The target is an HTH lysR-type domain-containing protein from Pseudomonadota.

Target sequence: MMAGRFPPLSTLRAFEAAARHLSFTQAAAELFMTQAAINHQIKTLEEWLGLKLFRQMNRRQLLTDKGQAYMAPIQDAL

Starting antibody Fv, numbered sequentially along its heavy (H:) and light (L:) chains: VH: EVQLVESGGGLVQPGGSLRLSCAASGYTIGQYWMNWVRQAPGKGLEWVGDIRPYSGITNYNQNFKDRFTISRDKSKNTAYLQMNSLRAEDTAVYYCARLKIDEDTIVALAYWGQGTLVTVSS VL: DIQMTQSPSSLSASVGDRVTITCRASESVSEDGEDYLNWFQQKPGKAPKLLIYSASSLQSGVPSRFSGSGSGTDFTLTISSLQPEDFATYYCHQPYNIVQAFGQGTKVEIK

The two are predicted to dock like this:
Amino acid sequence: MMAGRFPPLSTLRAFEAAARHLSFTQAAAELFMTQAAINHQIKTLEEWLGLKLFRQMNRRQLLTDKGQAYMAPIQDAL
Amino acid sequence: EVQLVESGGGLVQPGGSLRLSCAASGYTIGQYWMNWVRQAPGKGLEWVGDIRPYSGITNYNQNFKDRFTISRDKSKNTAYLQMNSLRAEDTAVYYCARLKIDEDTIVALAYWGQGTLVTVSS
Amino acid sequence: DIQMTQSPSSLSASVGDRVTITCRASESVSEDGEDYLNWFQQKPGKAPKLLIYSASSLQSGVPSRFSGSGSGTDFTLTISSLQPEDFATYYCHQPYNIVQAFGQGTKVEIK
Repeated sequence: MMAGRFPPLSTLRAFEAAARHLSFTQAAAELFMTQAAINHQIKTLEEWLGLKLFRQMNRRQLLTDKGQAYMAPIQDAL
Repeated sequence: EVQLVESGGGLVQPGGSLRLSCAASGYTIGQYWMNWVRQAPGKGLEWVGDIRPYSGITNYNQNFKDRFTISRDKSKNTAYLQMNSLRAEDTAVYYCARLKIDEDTIVALAYWGQGTLVTVSS
Repeated sequence: DIQMTQSPSSLSASVGDRVTITCRASESVSEDGEDYLNWFQQKPGKAPKLLIYSASSLQSGVPSRFSGSGSGTDFTLTISSLQPEDFATYYCHQPYNIVQAFGQGTKVEIK
């Protein structure tokens, strides 16, 4: 994507909702998107940042410590 | 520089109640998983429960679900363990511990407080 | 719920001995090549200290004489040459299930 710019706003909205719910399905419902679209937005954001924000364990989404730290700046920007 | 300090332990009679505190410094408590773990004298570690970041949804070891409640207060950067209907077998040192989740492999209770002793005795 | 069983419950050993502790989970704690099994050391009056995460990875600052192995349901902690500061109680732990669990502990005593 465009170097030196903010990540796409849609990826930030997807991340913020997914982080609050720790569920891509619930984030999808909140944002009127499919789970696949949420997953795509999250992966796009992770590639943009060069960071892994979520890990899946035992059918649960875990927010990494870096994902936790990223949440506050995103919430301020939204 | 992450520090966790438990307080609020003491002597309480059976059937009584007690609230333990876990004061956090070096990070914001609502951003990470916070766990309570206890250890009865001469016994092993027993996971009590946790509270997840943001939503504050809690999970408990089934043995405690109806008697113990985990909460937090972000303005005081403190987690709590409310213990009701206490029994002699609840006598233990109670620890708070923060779950560390890195990008790669770590999912572990990497940060612990010093513990606070609760004694339930008539 | 996933129960964790350690063996032995206690052992006596001399400085320099090789010590092996096992931990068995009632269900697999491994998924997609990751092993969600941790080992802790606890000395009297102190909080537990993380030694090993992900079954075999040493936590920062932990001496290389500690090692972990295993996958699925069966795991082993090994101390290759026991030192005086290693006399402690050791716990395995699984964070894999929503309800987490520790093993009952293995006390390593001098003799």

All structures and binding effects described here are computed, not measured.

## Round 1: H:R98

What does H:R98→Q do, given that this CDR-H3 arginine forms a salt bridge with the target's D65?

It is predicted to destabilize the complex severely, and no reliable pose emerges. Glutamine is shorter and neutral, so the lost charge pairing is a likely cause. The starting design remains the baseline.

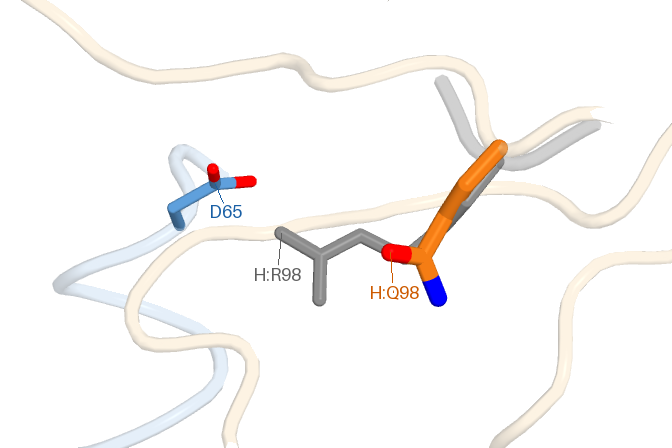
H:R98→Q is overlaid on the earlier pose near D65, with the old side chain gray, the new one orange and target residues blue. Here and below, any dashes link polar atoms that lie close in one sampled model; the text counts only contacts that most of the models share.

## Round 2: H:Y54

In CDR-H2, H:Y54 rests against the target's helical Q68 and M71 and hydrogen-bonds to the Q68 backbone. How does H:Y54→N fare?

It scores far below the baseline, with the binder's placement left uncertain. Asparagine can still form hydrogen bonds, but probably cannot replace the ring's broad packing surface.

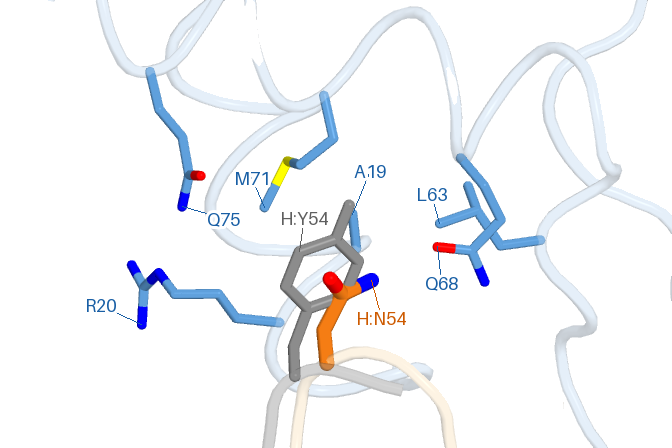
H:Y54→N is overlaid on the earlier pose beside target residues including Q68 and M71.

## Round 3: H:R98

What if H:R98→S puts a small hydroxyl side chain in place of the arginine that pairs with D65?

The variant is inferior by the score. The binder adopts a different pose, in which the serine has no lasting contact with the target. This suggests that the arginine helps position the starting design.

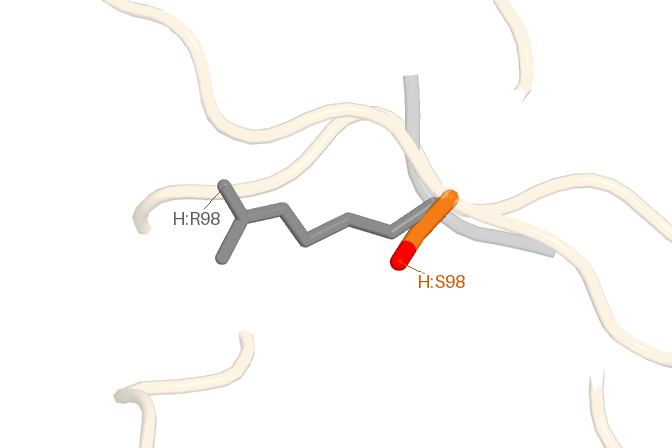
H:R98→S is shown with the old binder overlaid on the new pose and no target residue close enough to draw.

## Round 4: H:R98 and L:E31

How does H:R98→Y/L:E31→S behave, replacing both the partner of D65 and a CDR-L1 glutamate that hydrogen-bonds to the backbone of the target's N58?

The pair is predicted to destabilize the complex greatly and yields no dependable pose. Losing the arginine could be enough, as the earlier rounds suggest, so the effect of L:E31→S is unknown.

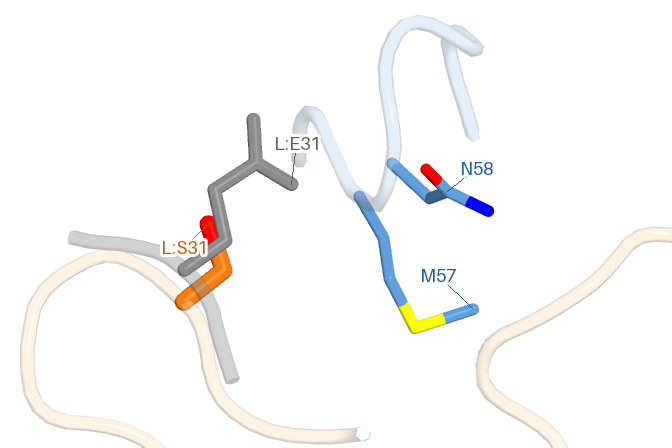
L:E31→S is shown near target M57 and N58.

## Round 5: L:E31 and L:Y96

L:E31 bonds to the N58 backbone, while L:Y96 in CDR-L3 lies against M57 and N58 and makes backbone hydrogen bonds to N58 and R60. What comes of L:E31→Y/L:Y96→E?

It scores below the baseline. The new tyrosine contacts Q56, M57 and N58, and the glutamate gains a salt bridge with R59. However, the bond to R60 disappears, as do the contacts of H:E103 with K66 and H:T105 with R55. These losses may outweigh the gains, though neither substitution can be blamed individually.

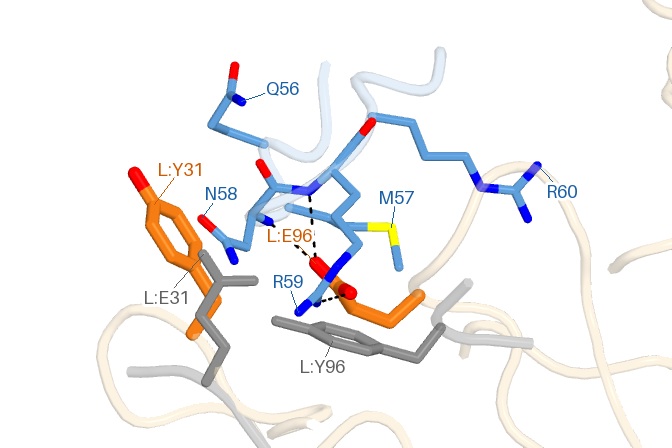
L:E31→Y/L:Y96→E is shown along target residues Q56 through R60.

## Round 6: H:R52

H:R52 in CDR-H2 hydrogen-bonds to the backbone of the target's R20 and H21 and leans on L22. What follows from H:R52→Y?

The substitution is predicted to stabilize the complex and enters the baseline. Tyrosine bonds to the A19 backbone and packs against A19 and L22. Nearby, H:Q31 gains packing on L63, Q68 and M71, while H:Y32, H:P53 and H:Y54 give up some contacts. A neutral ring may suit this partly hydrophobic patch better than a positive charge near R20.

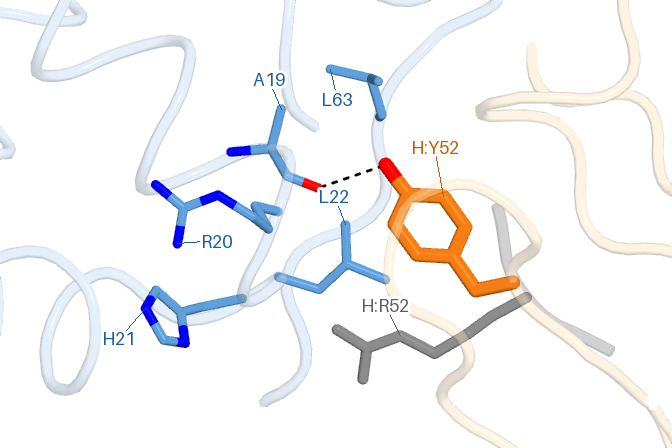
H:R52→Y is shown beside target A19, R20, H21, L22 and L63.

## Round 7: H:Y54 and H:T105

H:Y54 now bonds to the target's E16 and Q75 and packs against R20, M71 and Q75, while H:T105 in CDR-H3 only grazes R55. What is the effect of H:Y54→S/H:T105→P?

This variant is far inferior by the score. The serine keeps only the R20 contact, the proline still just brushes R55, and neighboring H:S55 loses its hold on R20. Removing the ring is a plausible cause, consistent with round 2, but proline could also constrain the loop unfavorably.

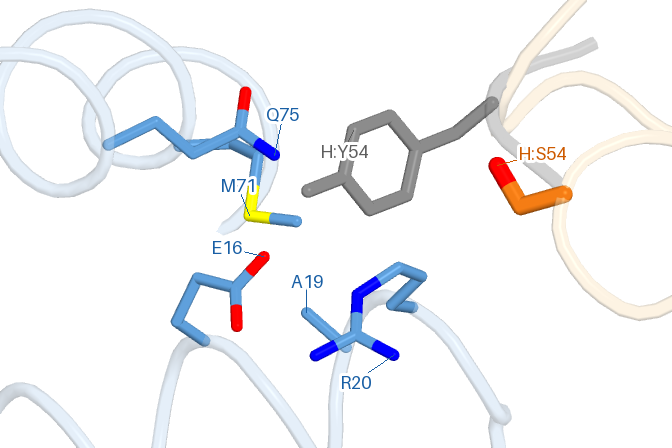
H:Y54→S is shown among target E16, A19, R20, M71 and Q75.

## Round 8: H:Y54

What happens when H:Y54→F keeps the ring that packs on R20, M71 and Q75 but removes the hydroxyl, a partner for E16 and Q75?

It scores about level with the baseline, which keeps tyrosine. Phenylalanine preserves the packing and also touches A19. Alongside the asparagine and serine variants, this suggests that the ring matters more than the hydrogen bonds.

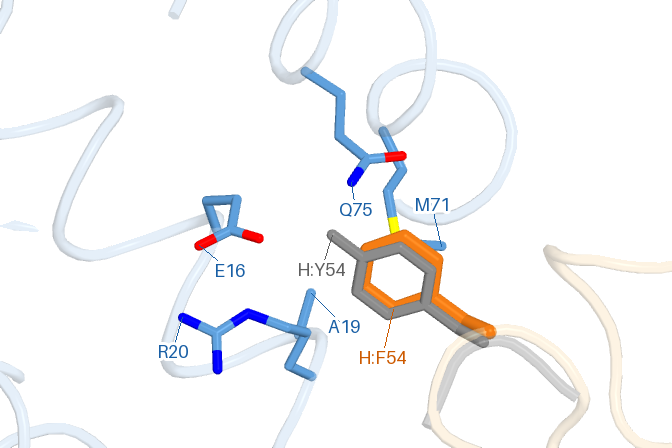
H:Y54→F is shown among target E16, A19, R20, M71 and Q75.

## Round 9: H:S55 and L:I98

H:S55 in CDR-H2 touches R20 and bonds to its backbone, and L:I98 in CDR-L3 rests on R60. Where does H:S55→D/L:I98→L leave the design?

The pair is predicted to destabilize the complex. Leucine keeps the R60 contact, but aspartate hardly reaches R20, and H:Y54 loses its bond to E16. The aspartate is the likelier cause, though this round does not separate the two.

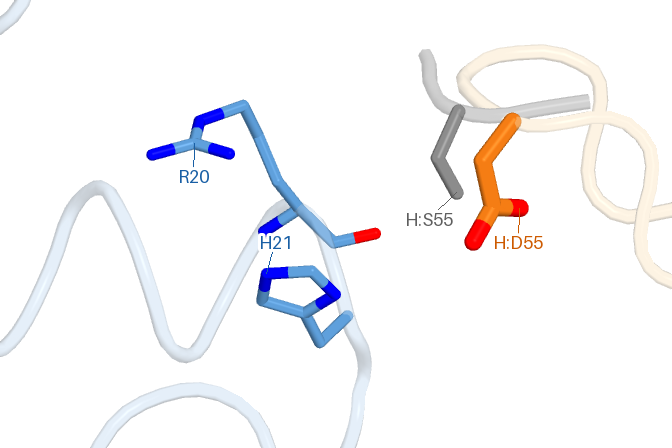
H:S55→D is shown near target R20 and H21.

## Round 10: H:K100

In the current baseline, H:K100 in CDR-H3 forms a salt bridge with D65. How does the complex respond to H:K100→N?

Its predicted stability is essentially unchanged, and lysine stays. Asparagine makes little contact with D65, while H:E103 picks up a bond to the target's K52 backbone. That gain may compensate, or this salt bridge may simply contribute little.

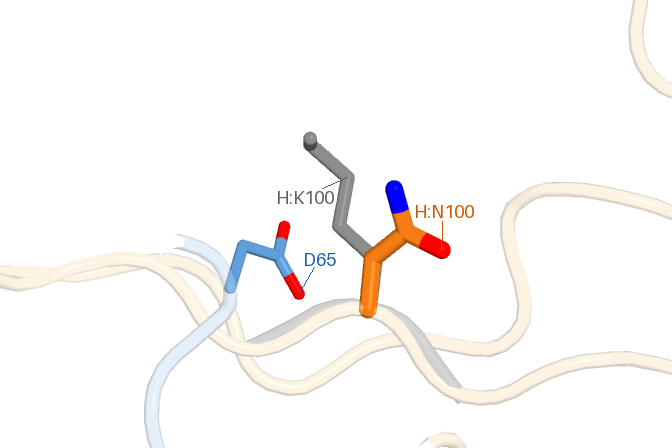
H:K100→N is shown near target D65.

## Round 11: L:Y36

L:Y36 in CDR-L1 lies against the target's M57. What difference does L:Y36→N make?

Hardly any by the score, and the baseline is retained. Asparagine only skims M57, H:V107 loses its L62 contact, and H:E103 again gains the K52 bond. The ring may be dispensable because L:Y96 and H:V107 also cover M57.

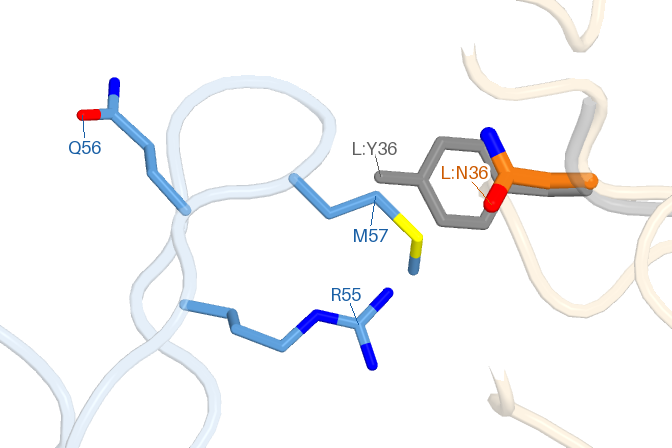
L:Y36→N is shown beside target R55, Q56 and M57.

## Round 12: H:S55

How does H:S55→E compare with the serine that touches R20 and bonds to its backbone?

Glutamate scores above the baseline and is carried forward. It forms a salt bridge with R20 and packs against R20 and H21. H:Y52 also gains contact with R20, although H:Y54 loses its E16 bond. The extra length probably lets glutamate make a charge pair that aspartate missed in round 9.

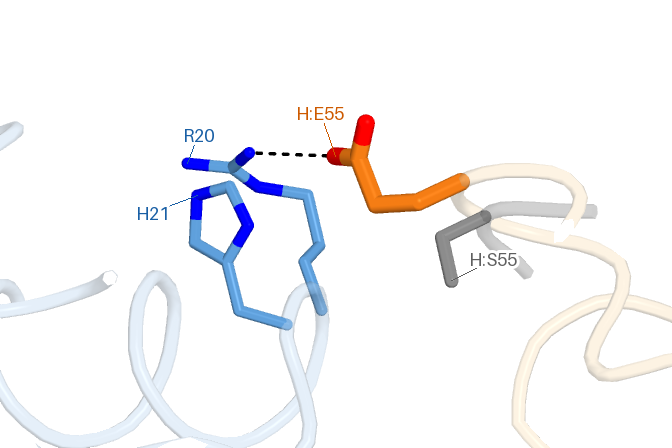
H:S55→E is shown next to target R20 and H21.

## Round 13: H:I106

H:I106 in CDR-H3 uses its backbone to hydrogen-bond to R55, on a target strand. What does H:I106→W bring?

The result is inferior by the score. Tryptophan packs against R55, M57 and L62, but the backbone bond is gone, and H:I101 loses both its L62 contact and its backbone pairing with D65. The bulky ring probably pushes the loop out of its close fit.

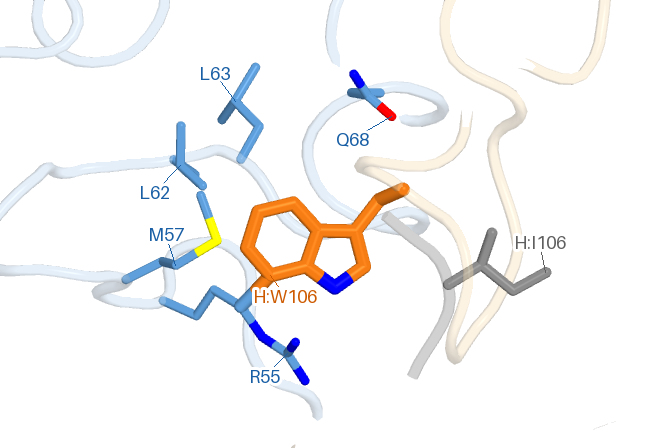
H:I106→W is shown near target R55, M57 and L62, with the old binder overlaid on the new pose.

## Round 14: H:E55

H:E55 pairs with R20 and packs against R20 and H21. What results from H:E55→D, which keeps the charge on a side chain one carbon shorter?

The variant scores far below the baseline. Aspartate makes only marginal contact with either residue, and H:Q31 loses a bond to the Q68 backbone. As in round 9, a negative charge without enough reach appears to be a liability here.

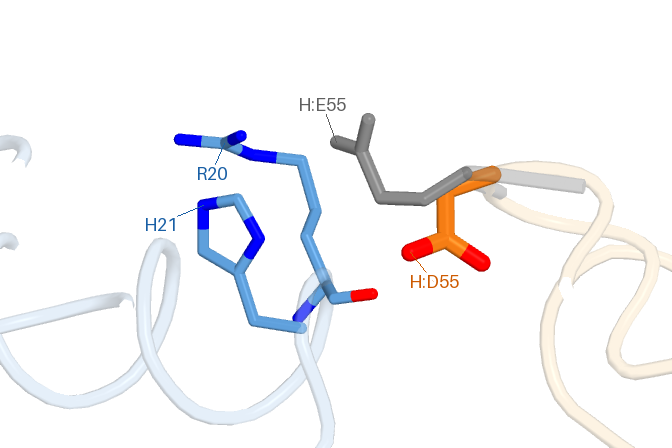
H:E55→D is shown next to target R20 and H21.

## Round 15: H:Q31 and H:Y32

In CDR-H1, H:Q31 contacts L63, Q68 and M71 and bonds to the Q68 backbone, while H:Y32 rests on Q68. How does H:Q31→F/H:Y32→H turn out?

It is predicted to stabilize the complex and becomes the baseline. Phenylalanine covers the same residues and bonds to Q68 through its own backbone, while histidine adds a hydrogen bond to Q68. H:T105 regains its R55 bond, though H:Y54 leaves M71. Hydrophobic packing on L63 and M71 and the histidine's bond could each help, but their shares are unknown.

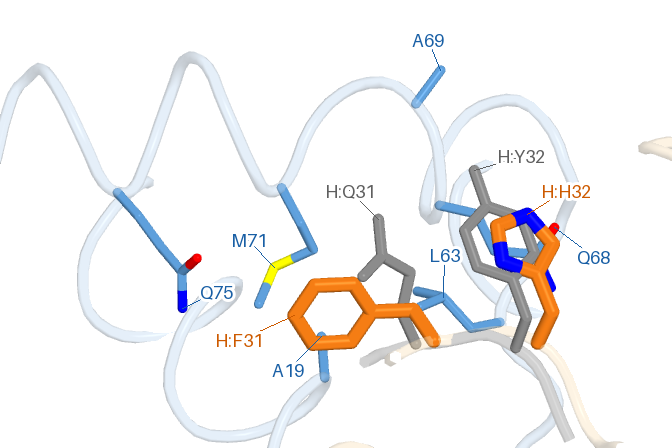
H:Q31→F/H:Y32→H is shown beside target residues including L63, Q68 and M71.

## Round 16: L:Y96

L:Y96 packs against M57 and N58 and makes backbone bonds to N58 and R60. What happens when L:Y96→G removes its side chain?

The design scores below the baseline. Glycine scarcely contacts these residues, and L:P95 and L:I98 lose R60, which meets H:W33 and H:D50 instead. Lost packing and added flexibility probably loosen CDR-L3's hold on this target loop.

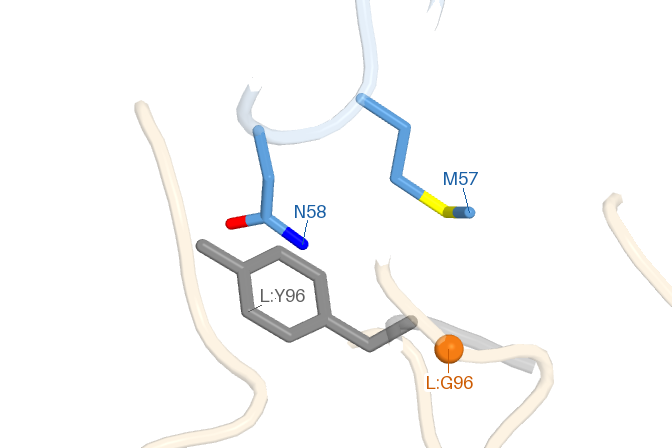
L:Y96→G is shown near target M57 and N58.

## The resulting design

The best design is the round 15 baseline, carrying H:Q31→F/H:Y32→H/H:R52→Y/H:S55→E. It scores far above the start, and its interface is predicted with confidence.

Final sequence: VH: EVQLVESGGGLVQPGGSLRLSCAASGYTIGFHWMNWVRQAPGKGLEWVGDIYPYEGITNYNQNFKDRFTISRDKSKNTAYLQMNSLRAEDTAVYYCARLKIDEDTIVALAYWGQGTLVTVSS VL: DIQMTQSPSSLSASVGDRVTITCRASESVSEDGEDYLNWFQQKPGKAPKLLIYSASSLQSGVPSRFSGSGSGTDFTLTISSLQPEDFATYYCHQPYNIVQAFGQGTKVEIK

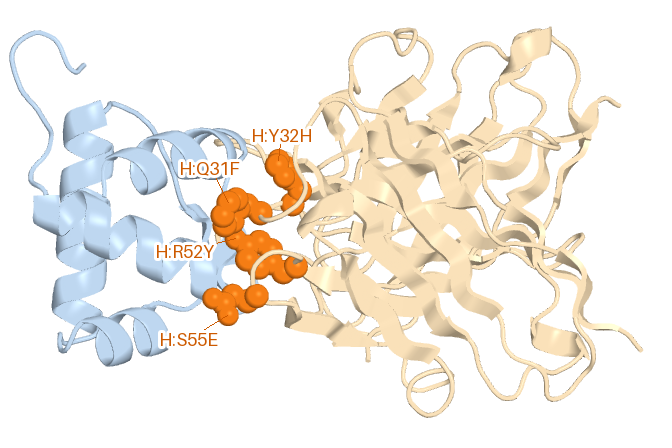
The final complex is shown with the target pale blue, the binder pale orange and the side chains that differ from the start as orange spheres.

## What does this target want from a binder?

The predictions favor an undisturbed CDR-H3. H:I101 packs against L62 and T64 and pairs with the D65 backbone, H:D102 forms a salt bridge with R55, and the backbone of H:D104 through H:I106 also bonds to R55. H:R98 is best kept: every starting-design variant replacing it scores lower, although it makes no direct contact in the final model.

Against the target's helices, the predictions favor tyrosine at H:52, an aromatic ring at H:54, and phenylalanine with histidine at H:31 and H:32, tested only together. H:55 does best with long, acidic glutamate beside R20, though the final model shows packing there without the salt bridge. On the light chain, tyrosine at L:96 is favored against M57 and N58. H:K100 and L:Y36 appear more tolerant, each accepting asparagine.

The choices to avoid, by these predictions, are small polar residues at H:54, aspartate at H:55, tryptophan at H:106 and glycine at L:96.